Interviewer: The starting design is a nanobody against a haloacid dehalogenase from Phycisphaerae.

The target sequence is: MLICFDLGEVLVRVQPNWSVALNLQVTEGDWSDLERAHQTGLIDREDFLVGMSRRLEVPVEAVAAAHDGWILGEMKGAVSLLAELQAAGHLTACLSNTCDCHWRVMKKWPIFRHLNHVYASHLLGAFKPEPSIYRAFSADIGIADDEIVFFDDRLLNVEAAASLGWQAIHLPVGADPVPRIRQALGASGLI

The nanobody sequence is: QVQLQESGGGLVQAGGSLRVSCAASGRSLRTYTLAWFRQAPGKEREFLAAMSVRGGTGYGDSVRGRFTISRDYAKNSVDLQLDGLRPEDTAVYYCAANLGLHITTDPEEYDYWGQGTQVTVSS

Structure prediction before any mutation:
Amino acid sequence: MLICFDLGEVLVRVQPNWSVALNLQVTEGDWSDLERAHQTGLIDREDFLVGMSRRLEVPVEAVAAAHDGWILGEMKGAVSLLAELQAAGHLTACLSNTCDCHWRVMKKWPIFRHLNHVYASHLLGAFKPEPSIYRAFSADIGIADDEIVFFDDRLLNVEAAASLGWQAIHLPVGADPVPRIRQALGASGLI
Amino acid sequence: QVQLQESGGGLVQAGGSLRVSCAASGRSLRTYTLAWFRQAPGKEREFLAAMSVRGGTGYGDSVRGRFTISRDYAKNSVDLQLDGLRPEDTAVYYCAANLGLHITTDPEEYDYWGQGTQVTVSS
């Protein structure tokens, strides 16, 4: 089987909202076009930071510190989980909506040495839950849709994967994801 | 882990052409920026060419117009076509991969390297 993971709230710890570090009460809708462009690789870190600095009326360096600080670290137990899945004969991958800013922070972390395949929205030029990102993933890997198990904290991403024939499992935010992943894989007889 | 293996090196006369190839195993190269470097004896590693994730290309000044980088997704490979070869092109040619969006000429930014293939250009 191929076991595919989201990063944020699944294998990677993140803050609930990166704007908290700026002491601002802002809505995510105010800059969704910039975030989408950044997450699909249409704009890079510098263009994103300048654009956000203008909209929030905050210095570029403050935006950078807050936005980069959204990434807190690897999820507890993620590396050992990936090593266990490999020992059980499974392939592992990630499929993440992420961006140039966050990718620069994360890409050298140990979890990426333990993933067989690494896919990110800004590198693929597509974004979950759009069907095209899932199709690009399965076509590139060459694995049947019904042989892909997918974990994501966002219900829309799970539903989109399931509609394409993936074994998609929703991990609601609120409890430690690694024990829940182990429980789901155990119930399926995969570990 | 991606493992890179170069091939296609050898001996060629000045003015000749050669194609070096780099095949990857362990991972798809689809999300990697790919590059070729070379190193002659007693010299620093020299940037030759790179291809970004989206297919944008960049070339070092010494090889612009003579070398052409290409990738083949089906073969999971990246190639460098070497045209108009000169004795000073004699070196070990290395392929490299970086899991990132942008081309870079800094060898320290590339996480994965092949073992190299020797190209020797006789006068």
């Amino acid at each position: 089987m191929l076991i595919c993971f989201d990063l944020g709230e699944v294998l990677v710890r993140v803050q609930p909202n990166w704007s908290v570090a700026l002491n601002l009460q802002v809505t995510e809708g105010d800059w969704s076009d910039l975030e989408r462009a950044h997450q699909t690789g249409l704009i890079d870190r510098e263009d994103f930071l300048v654009g956000m600095s203008r909209r929030l009326e905050v210095p570029v360096e403050a935006v950078a510190a807050a936005h980069d600080g959204w990434i807190l670290g690897e999820m507890k137990g993620a590396v050992s989980l990936l090593a266990e899945l490999q020992a059980a004969g499974h392939l592992t991958a990630c499929l993440s909506n992420t961006c140039d800013c966050h990718w620069r922070v994360m890409k050298k972390w140990p979890i990426f040495r333990h993933l067989n395949h690494v896919y990110a929205s800004h590198l693929l030029g597509a974004f979950k839950p759009e069907p095209s990102i899932y199709r690009a993933f399965s076509a590139d890997i060459g694995i049947a849709d019904d042989e892909i198990v997918f974990f994501d904290d966002r219900l829309l991403n799970v539903e989109a994967a399931a509609s394409l024939g993936w074994q998609a499992i929703h991990l609601p935010v609120g409890a430690d994801p690694v024990p829940r992943i182990r429980q789901a894989l155990g119930a399926s007889g995969l570990i | 882990q991606v493992q890179l293996q170069e091939s296609g090196g050898g001996l060629v006369q000045a003015g000749g052409s050669l194609r070096v190839s780099c095949a990857a195993s362990g991972r798809s190269l689809r999300t990697y920026t790919l590059a070729w470097f070379r190193q002659a004896p007693g010299k620093e590693r020299e940037f030759l060419a790179a291809m970004s994730v989206r297919g944008g290309t960049g070339y070092g000044d010494s090889v612009r117009g003579r070398f052409t980088i290409s990738r083949d997704y089906a073969k999971n490979s990246v190639d460098l076509q070497l045209d108009g070869l000169r004795p000073e092109d004699t070196a070990v040619y290395y392929c490299a991969a970086n899991l990132g969006l942008h081309i870079t000429t800094d060898p320290e930014e590339y996480d994965y390297w092949g073992q190299g293939t020797q190209v020797t250009v006789s006068s």

How does it sit?

Designer: All three binding loops take part. CDR1 lies by the target strand carrying Val118 and Tyr119 and reaches Asp140. CDR2 meets target His122 and Leu123, while CDR3 touches the helix bearing Trp103 and Lys107. Numbering is sequential along each chain, with no antibody scheme. Every structure and outcome here is computed, and none is measured.

Interviewer: Binder Leu99, in CDR3, rests against target Trp103 and Val118, and its backbone hydrogen-bonds to Trp103. Is binding worse or better with L99F?

Designer: Worse, in the prediction. The variant has no reliable placement, so I can't describe new contacts. A rigid ring may fit this hydrophobic spot less well than leucine.

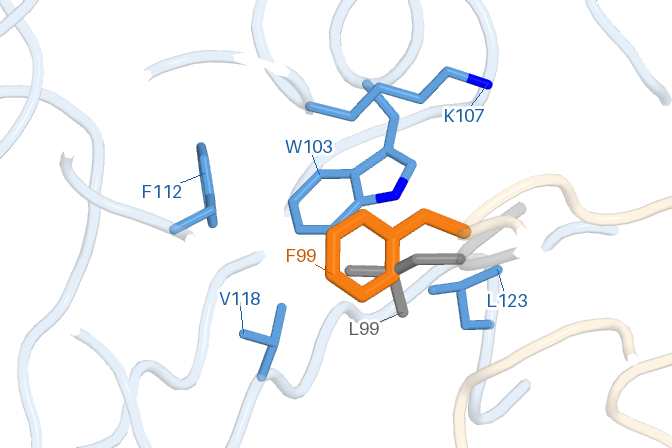
L99F near target Trp103 and Val118, with the old side chain gray, the new one orange and target residues blue. Each close-up shows one of several predicted models, with close polar atoms joined by dashes; the discussion ignores those that don't recur across predictions.

Interviewer: In CDR1, Thr31 hydrogen-bonds to the backbone of target Val118 and touches Tyr119, Leu123 and Leu124. What is your best estimate for T31Y?

Designer: It weakens binding, by this estimate, and leaves the pose uncertain. Tyrosine is probably too large for a position so enclosed by target residues.

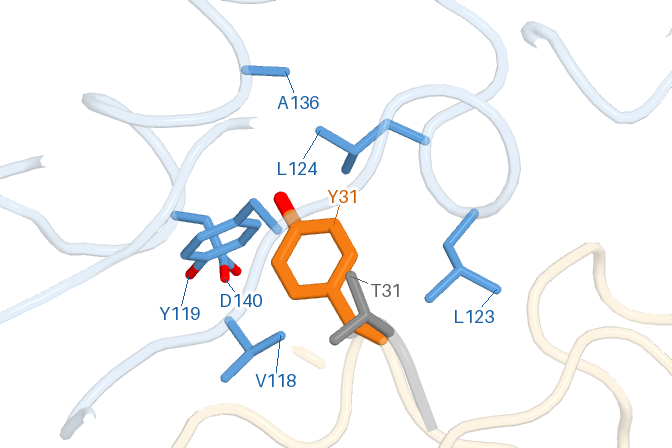
T31Y, laid onto the earlier design's pose, near target Val118, Tyr119, Leu123 and Leu124.

Interviewer: Leu101 in CDR3 contacts target Leu123. Evaluate the effect of L101M on affinity.

Designer: Predicted affinity increases, making this the baseline, the best design so far. Methionine contacts target Gly41, Asp44, Asp100 and His122. Its flexible, unbranched chain seems to reach a space that leucine misses.

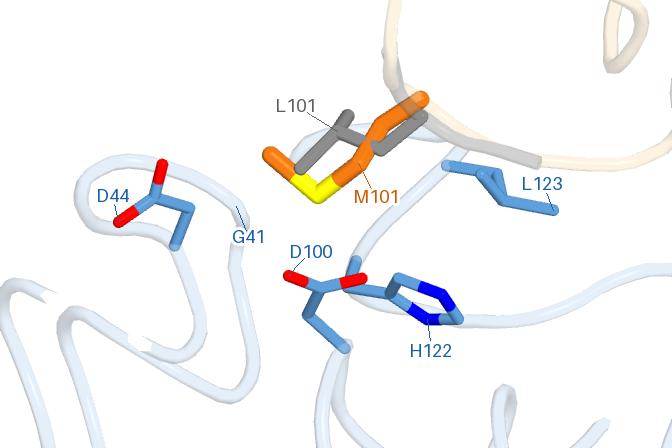
L101M among target Gly41, Asp44, Asp100, His122 and Leu123.

Interviewer: Ser28 in CDR1 hydrogen-bonds to target Asp140. Does S28A enhance binding?

Designer: No, it sharply reduces predicted binding, and no dependable pose emerges. Alanine lacks serine's hydroxyl, which suggests that a polar link to Asp140 matters.

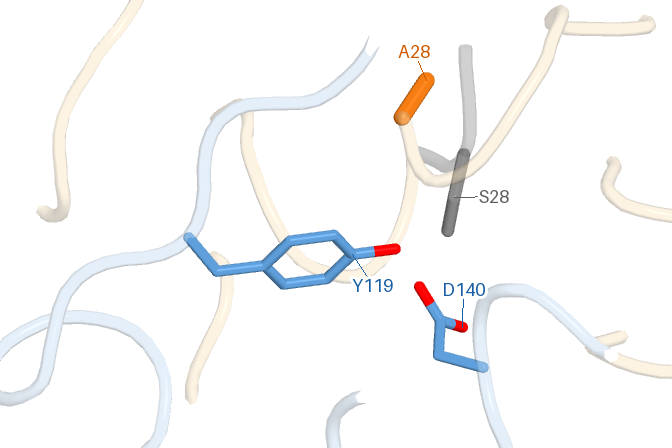
S28A, laid onto the earlier design's pose, beside target Tyr119 and Asp140.

Interviewer: Tell me whether S28R, replacing that same serine and its hydrogen bond, affects binding.

Designer: It seems to: modelled binding improves, and this becomes the baseline. Arg28 lies against target Asp140, forms a salt bridge with it and hydrogen-bonds to its backbone. A long, positive side chain plausibly suits that acid. Binder Arg30 gives up its own bridge to Asp140 but gains contact with target Leu124, and binder Leu99 now engages target Lys107.

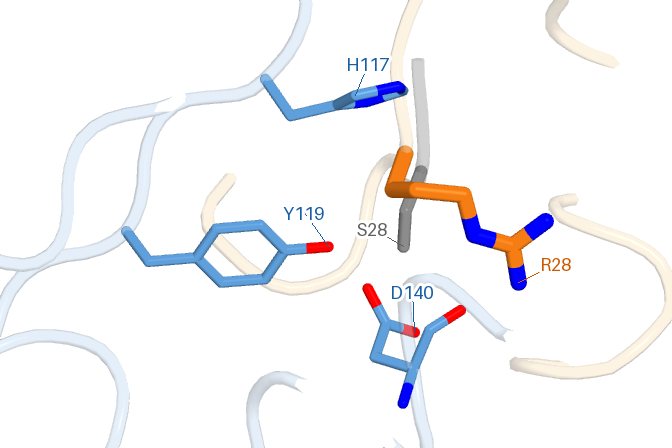
S28R near target His117, Tyr119 and Asp140.

Interviewer: Alongside Arg28 on target Asp140, the binder has His102 in CDR3, touching and hydrogen-bonding to target Asp44. Would R28S+H102D tighten or loosen the grip?

Designer: Loosen it considerably, as predicted. Ser28 keeps only a hydrogen bond to Asp140. Asp102 forms a salt bridge with target Arg104 but sits near the like charges of Asp44 and Asp100. Binder Asp111 also loses a bridge to target Lys107. Undoing the arginine likely costs something, though I can't divide the blame.

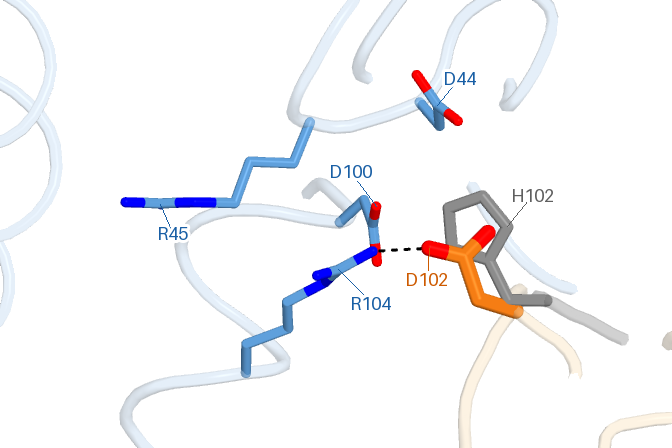
H102D near target Asp44, Asp100 and Arg104.

Interviewer: The baseline still has Arg28 bridging to target Asp140. Is binding worse or better with R28G?

Designer: Far worse, by the prediction, with no trustworthy pose. Glycine has no side chain to offer the acid, and it may also make CDR1 floppier.

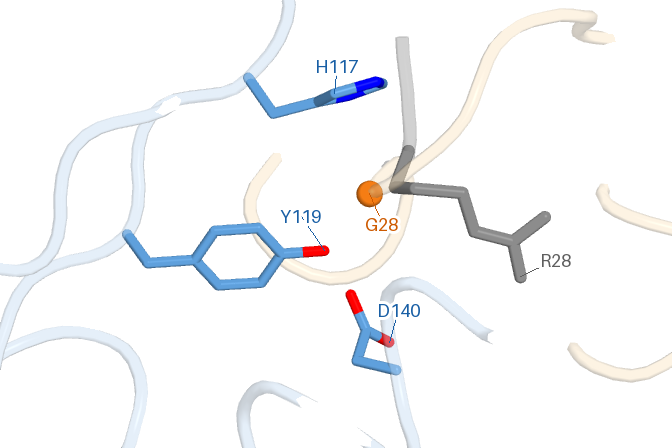
R28G near target His117, Tyr119 and Asp140.

Interviewer: Binder Met101 nestles against target Gly41, Asp44 and Asp100. Do you estimate that M101W strengthens, weakens or preserves binding?

Designer: It weakens it greatly, by this estimate. The placement is uncertain, but a space that takes slender methionine may well exclude a broad, stiff indole.

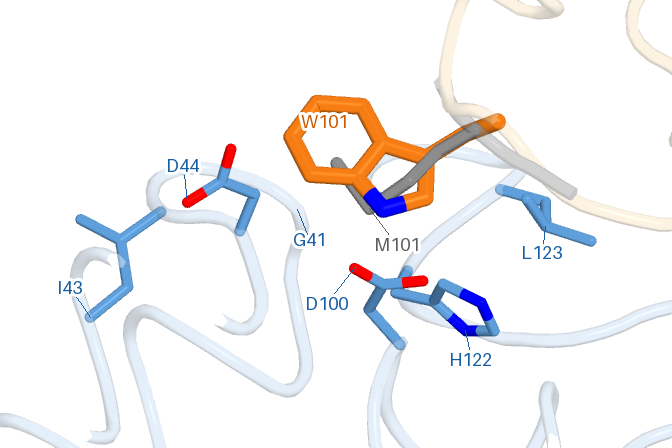
M101W among target Gly41, Asp44, Asp100 and His122.

Interviewer: Arg27 in CDR1 hydrogen-bonds to the backbone of target Phe112 and Leu115 and touches Asn116 and Val118. Met101 sits as before. Evaluate R27N+M101L.

Designer: Predicted affinity decreases steeply, and the binder finds no convincing position. Asparagine may be too short to reach those backbone groups, while leucine reverses an earlier gain. The cost of R27N alone remains unknown.

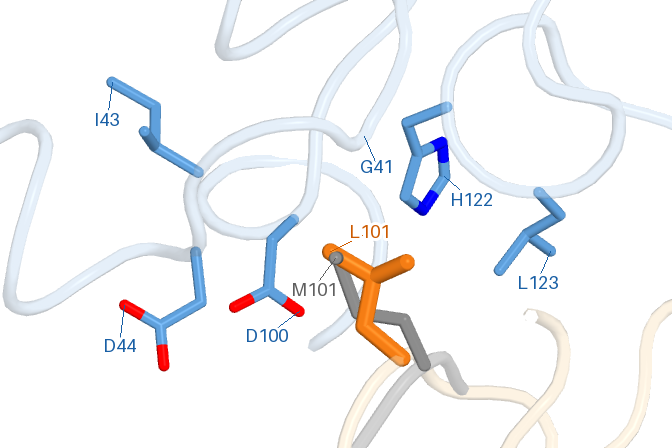
M101L among target Gly41, Asp44, Asp100, His122 and Leu123.

Interviewer: Arg30 in CDR1 leans on target Leu124 and Asp140, and Arg54 in CDR2 hydrogen-bonds to the backbone of target Thr40. Does R30K+R54L enhance binding?

Designer: No, computed binding falls a long way, and the pose is unresolved. Lysine keeps the charge but lacks arginine's flat, multi-donor tip, and leucine's side chain cannot hydrogen-bond. Either substitution, or both, could be responsible.

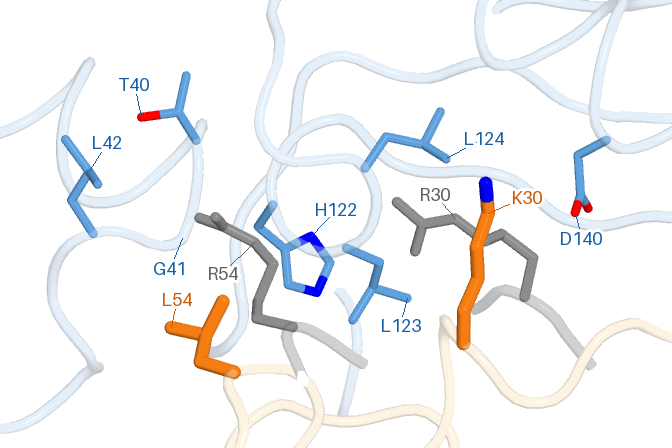
R30K+R54L near target Thr40, His122, Leu124 and Asp140.

Interviewer: Tell me whether R30Y, at that same spot against target Leu124 and Asp140, affects binding.

Designer: It seems to: predicted binding weakens. Tyrosine touches the same two residues, so the contacts don't explain the drop. Losing a positive charge beside Asp140 is one possibility.

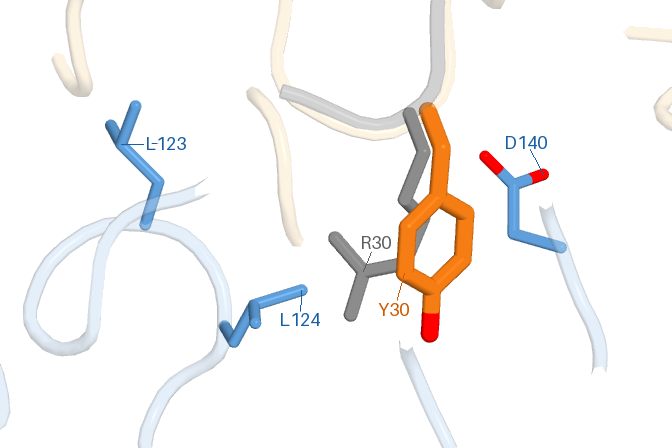
R30Y beside target Leu123, Leu124 and Asp140.

Interviewer: Binder Leu99 now contacts target Trp103, Lys107, Phe112 and Val118, with a backbone hydrogen bond to Lys107. Would L99Y tighten or loosen the grip?

Designer: Loosen it, in the model. Tyrosine keeps the other three contacts but loses Trp103 and the hydrogen bond. Taken with phenylalanine, this suggests that aromatic rings are the wrong shape here.

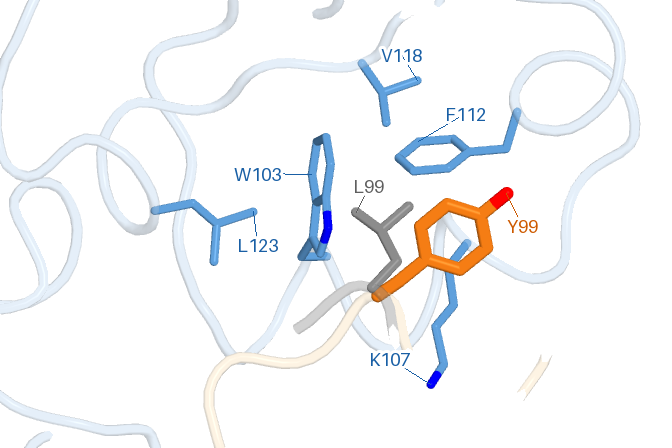
L99Y among target Trp103, Lys107, Phe112 and Val118.

Interviewer: In CDR3, Asn98 hydrogen-bonds to target Lys107, and His102 to target Asp44. Is binding worse or better with N98D+H102D?

Designer: Better, by the prediction, and both enter the baseline. Asp98 makes a salt bridge with Lys107, which loses its bridge to binder Asp111 and its hydrogen bond to binder Leu99. Asp102 again sits close to target Asp44 and Asp100. The new charge pair may outweigh that repulsion, but neither substitution appears alone, and CDR1 also gains contacts with target Arg113 and His117.

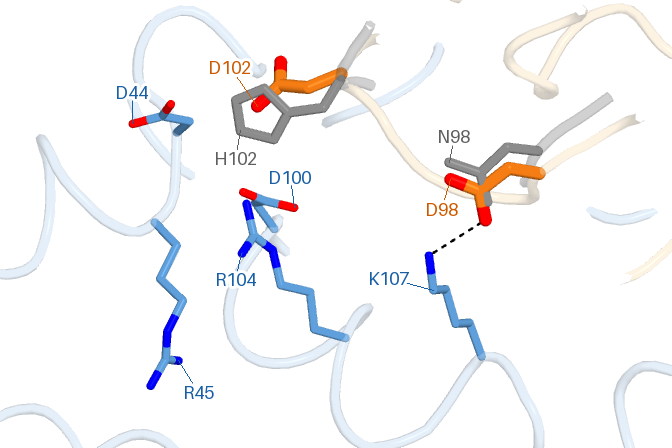
N98D+H102D near target Asp44, Asp100, Arg104 and Lys107.

Interviewer: Binder Thr31 still hydrogen-bonds to the backbone of target Val118, amid Tyr119, Leu123 and Leu124. What is your best estimate for T31V?

Designer: It strengthens binding, by this estimate, and is carried forward. Valine gives up the hydrogen bond and touches Tyr119 and Leu123. It has threonine's size with a methyl replacing the hydroxyl, so this spot seems to prefer something small and nonpolar. Binder Leu99 regains its bond to target Lys107, while CDR1 loses those Arg113 and His117 contacts.

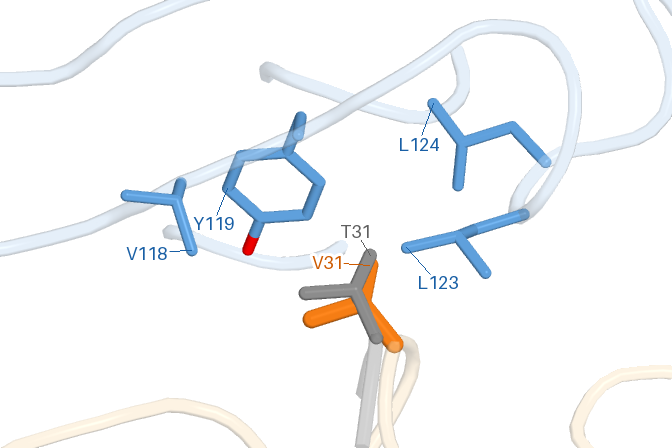
T31V among target Val118, Tyr119, Leu123 and Leu124.

Interviewer: Binder Arg54 now hydrogen-bonds to the backbone of target Gly41 and touches Leu42. Evaluate the effect of R54H.

Designer: Predicted affinity increases, and the baseline takes the histidine. It hydrogen-bonds to the backbone of target His122 and rests on Leu123. A compact polar ring may suit this site because it can cover the leucine while still making a hydrogen bond.

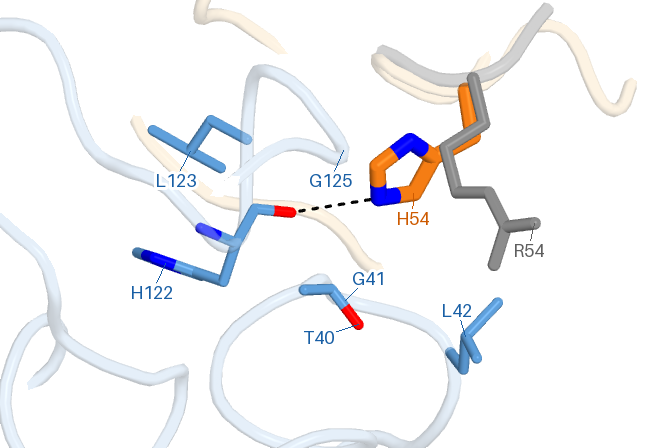
R54H near target Gly41, Leu42, His122 and Leu123.

Interviewer: Binder Arg28 holds target Asp140 through a salt bridge and a bond to its backbone. Does R28T enhance binding?

Designer: No, it greatly reduces predicted binding. Threonine hydrogen-bonds to Asp140 and touches target Tyr119. Binder Arg30 takes over the salt bridge but loses its backbone bonds to target Leu123 and Leu124, and binder Val31 loses contact with Tyr119. Arginine at 28 apparently frees Arg30 to work elsewhere.

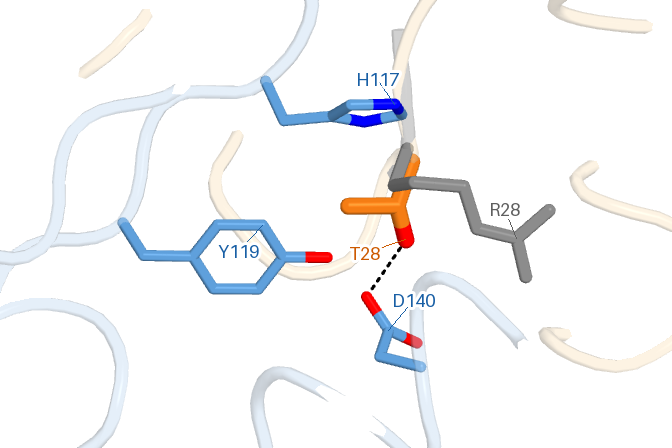
R28T near target His117, Tyr119 and Asp140.

Interviewer: Which design comes out best overall?

Designer: The one carrying S28R+T31V+R54H+N98D+L101M+H102D. It is predicted to bind far better than the starting design, and its modelled interface is a confident one.

Its sequence is: QVQLQESGGGLVQAGGSLRVSCAASGRRLRVYTLAWFRQAPGKEREFLAAMSVHGGTGYGDSVRGRFTISRDYAKNSVDLQLDGLRPEDTAVYYCAADLGMDITTDPEEYDYWGQGTQVTVSS

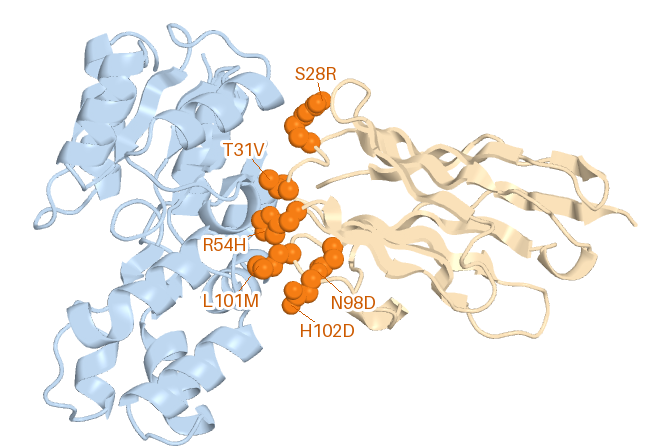
The whole final complex, with the target pale blue, the binder pale orange and the side chains that differ from the start as orange spheres.

Interviewer: What does this target want from a binder?

Designer: The predictions favor charge partners at two sites: arginine at binder position 28 for target Asp140, and aspartate at 98 for target Lys107. The latter is supported only together with binder Asp102, which finally bridges to target Arg104 but remains near two acids.

They favor close-fitting nonpolar side chains too: valine at 31 against target Tyr119 and Leu123, leucine at 99 against Trp103 and Val118, and methionine at 101 by Gly41, Asp44, Asp100 and His122. Target backbone groups take hydrogen bonds from binder Arg27, Arg30 and His54, though Arg27 is never varied alone.

What they disfavor is a short side chain at 28, tyrosine at 30, and bulky aromatic rings at 31, 99 or 101.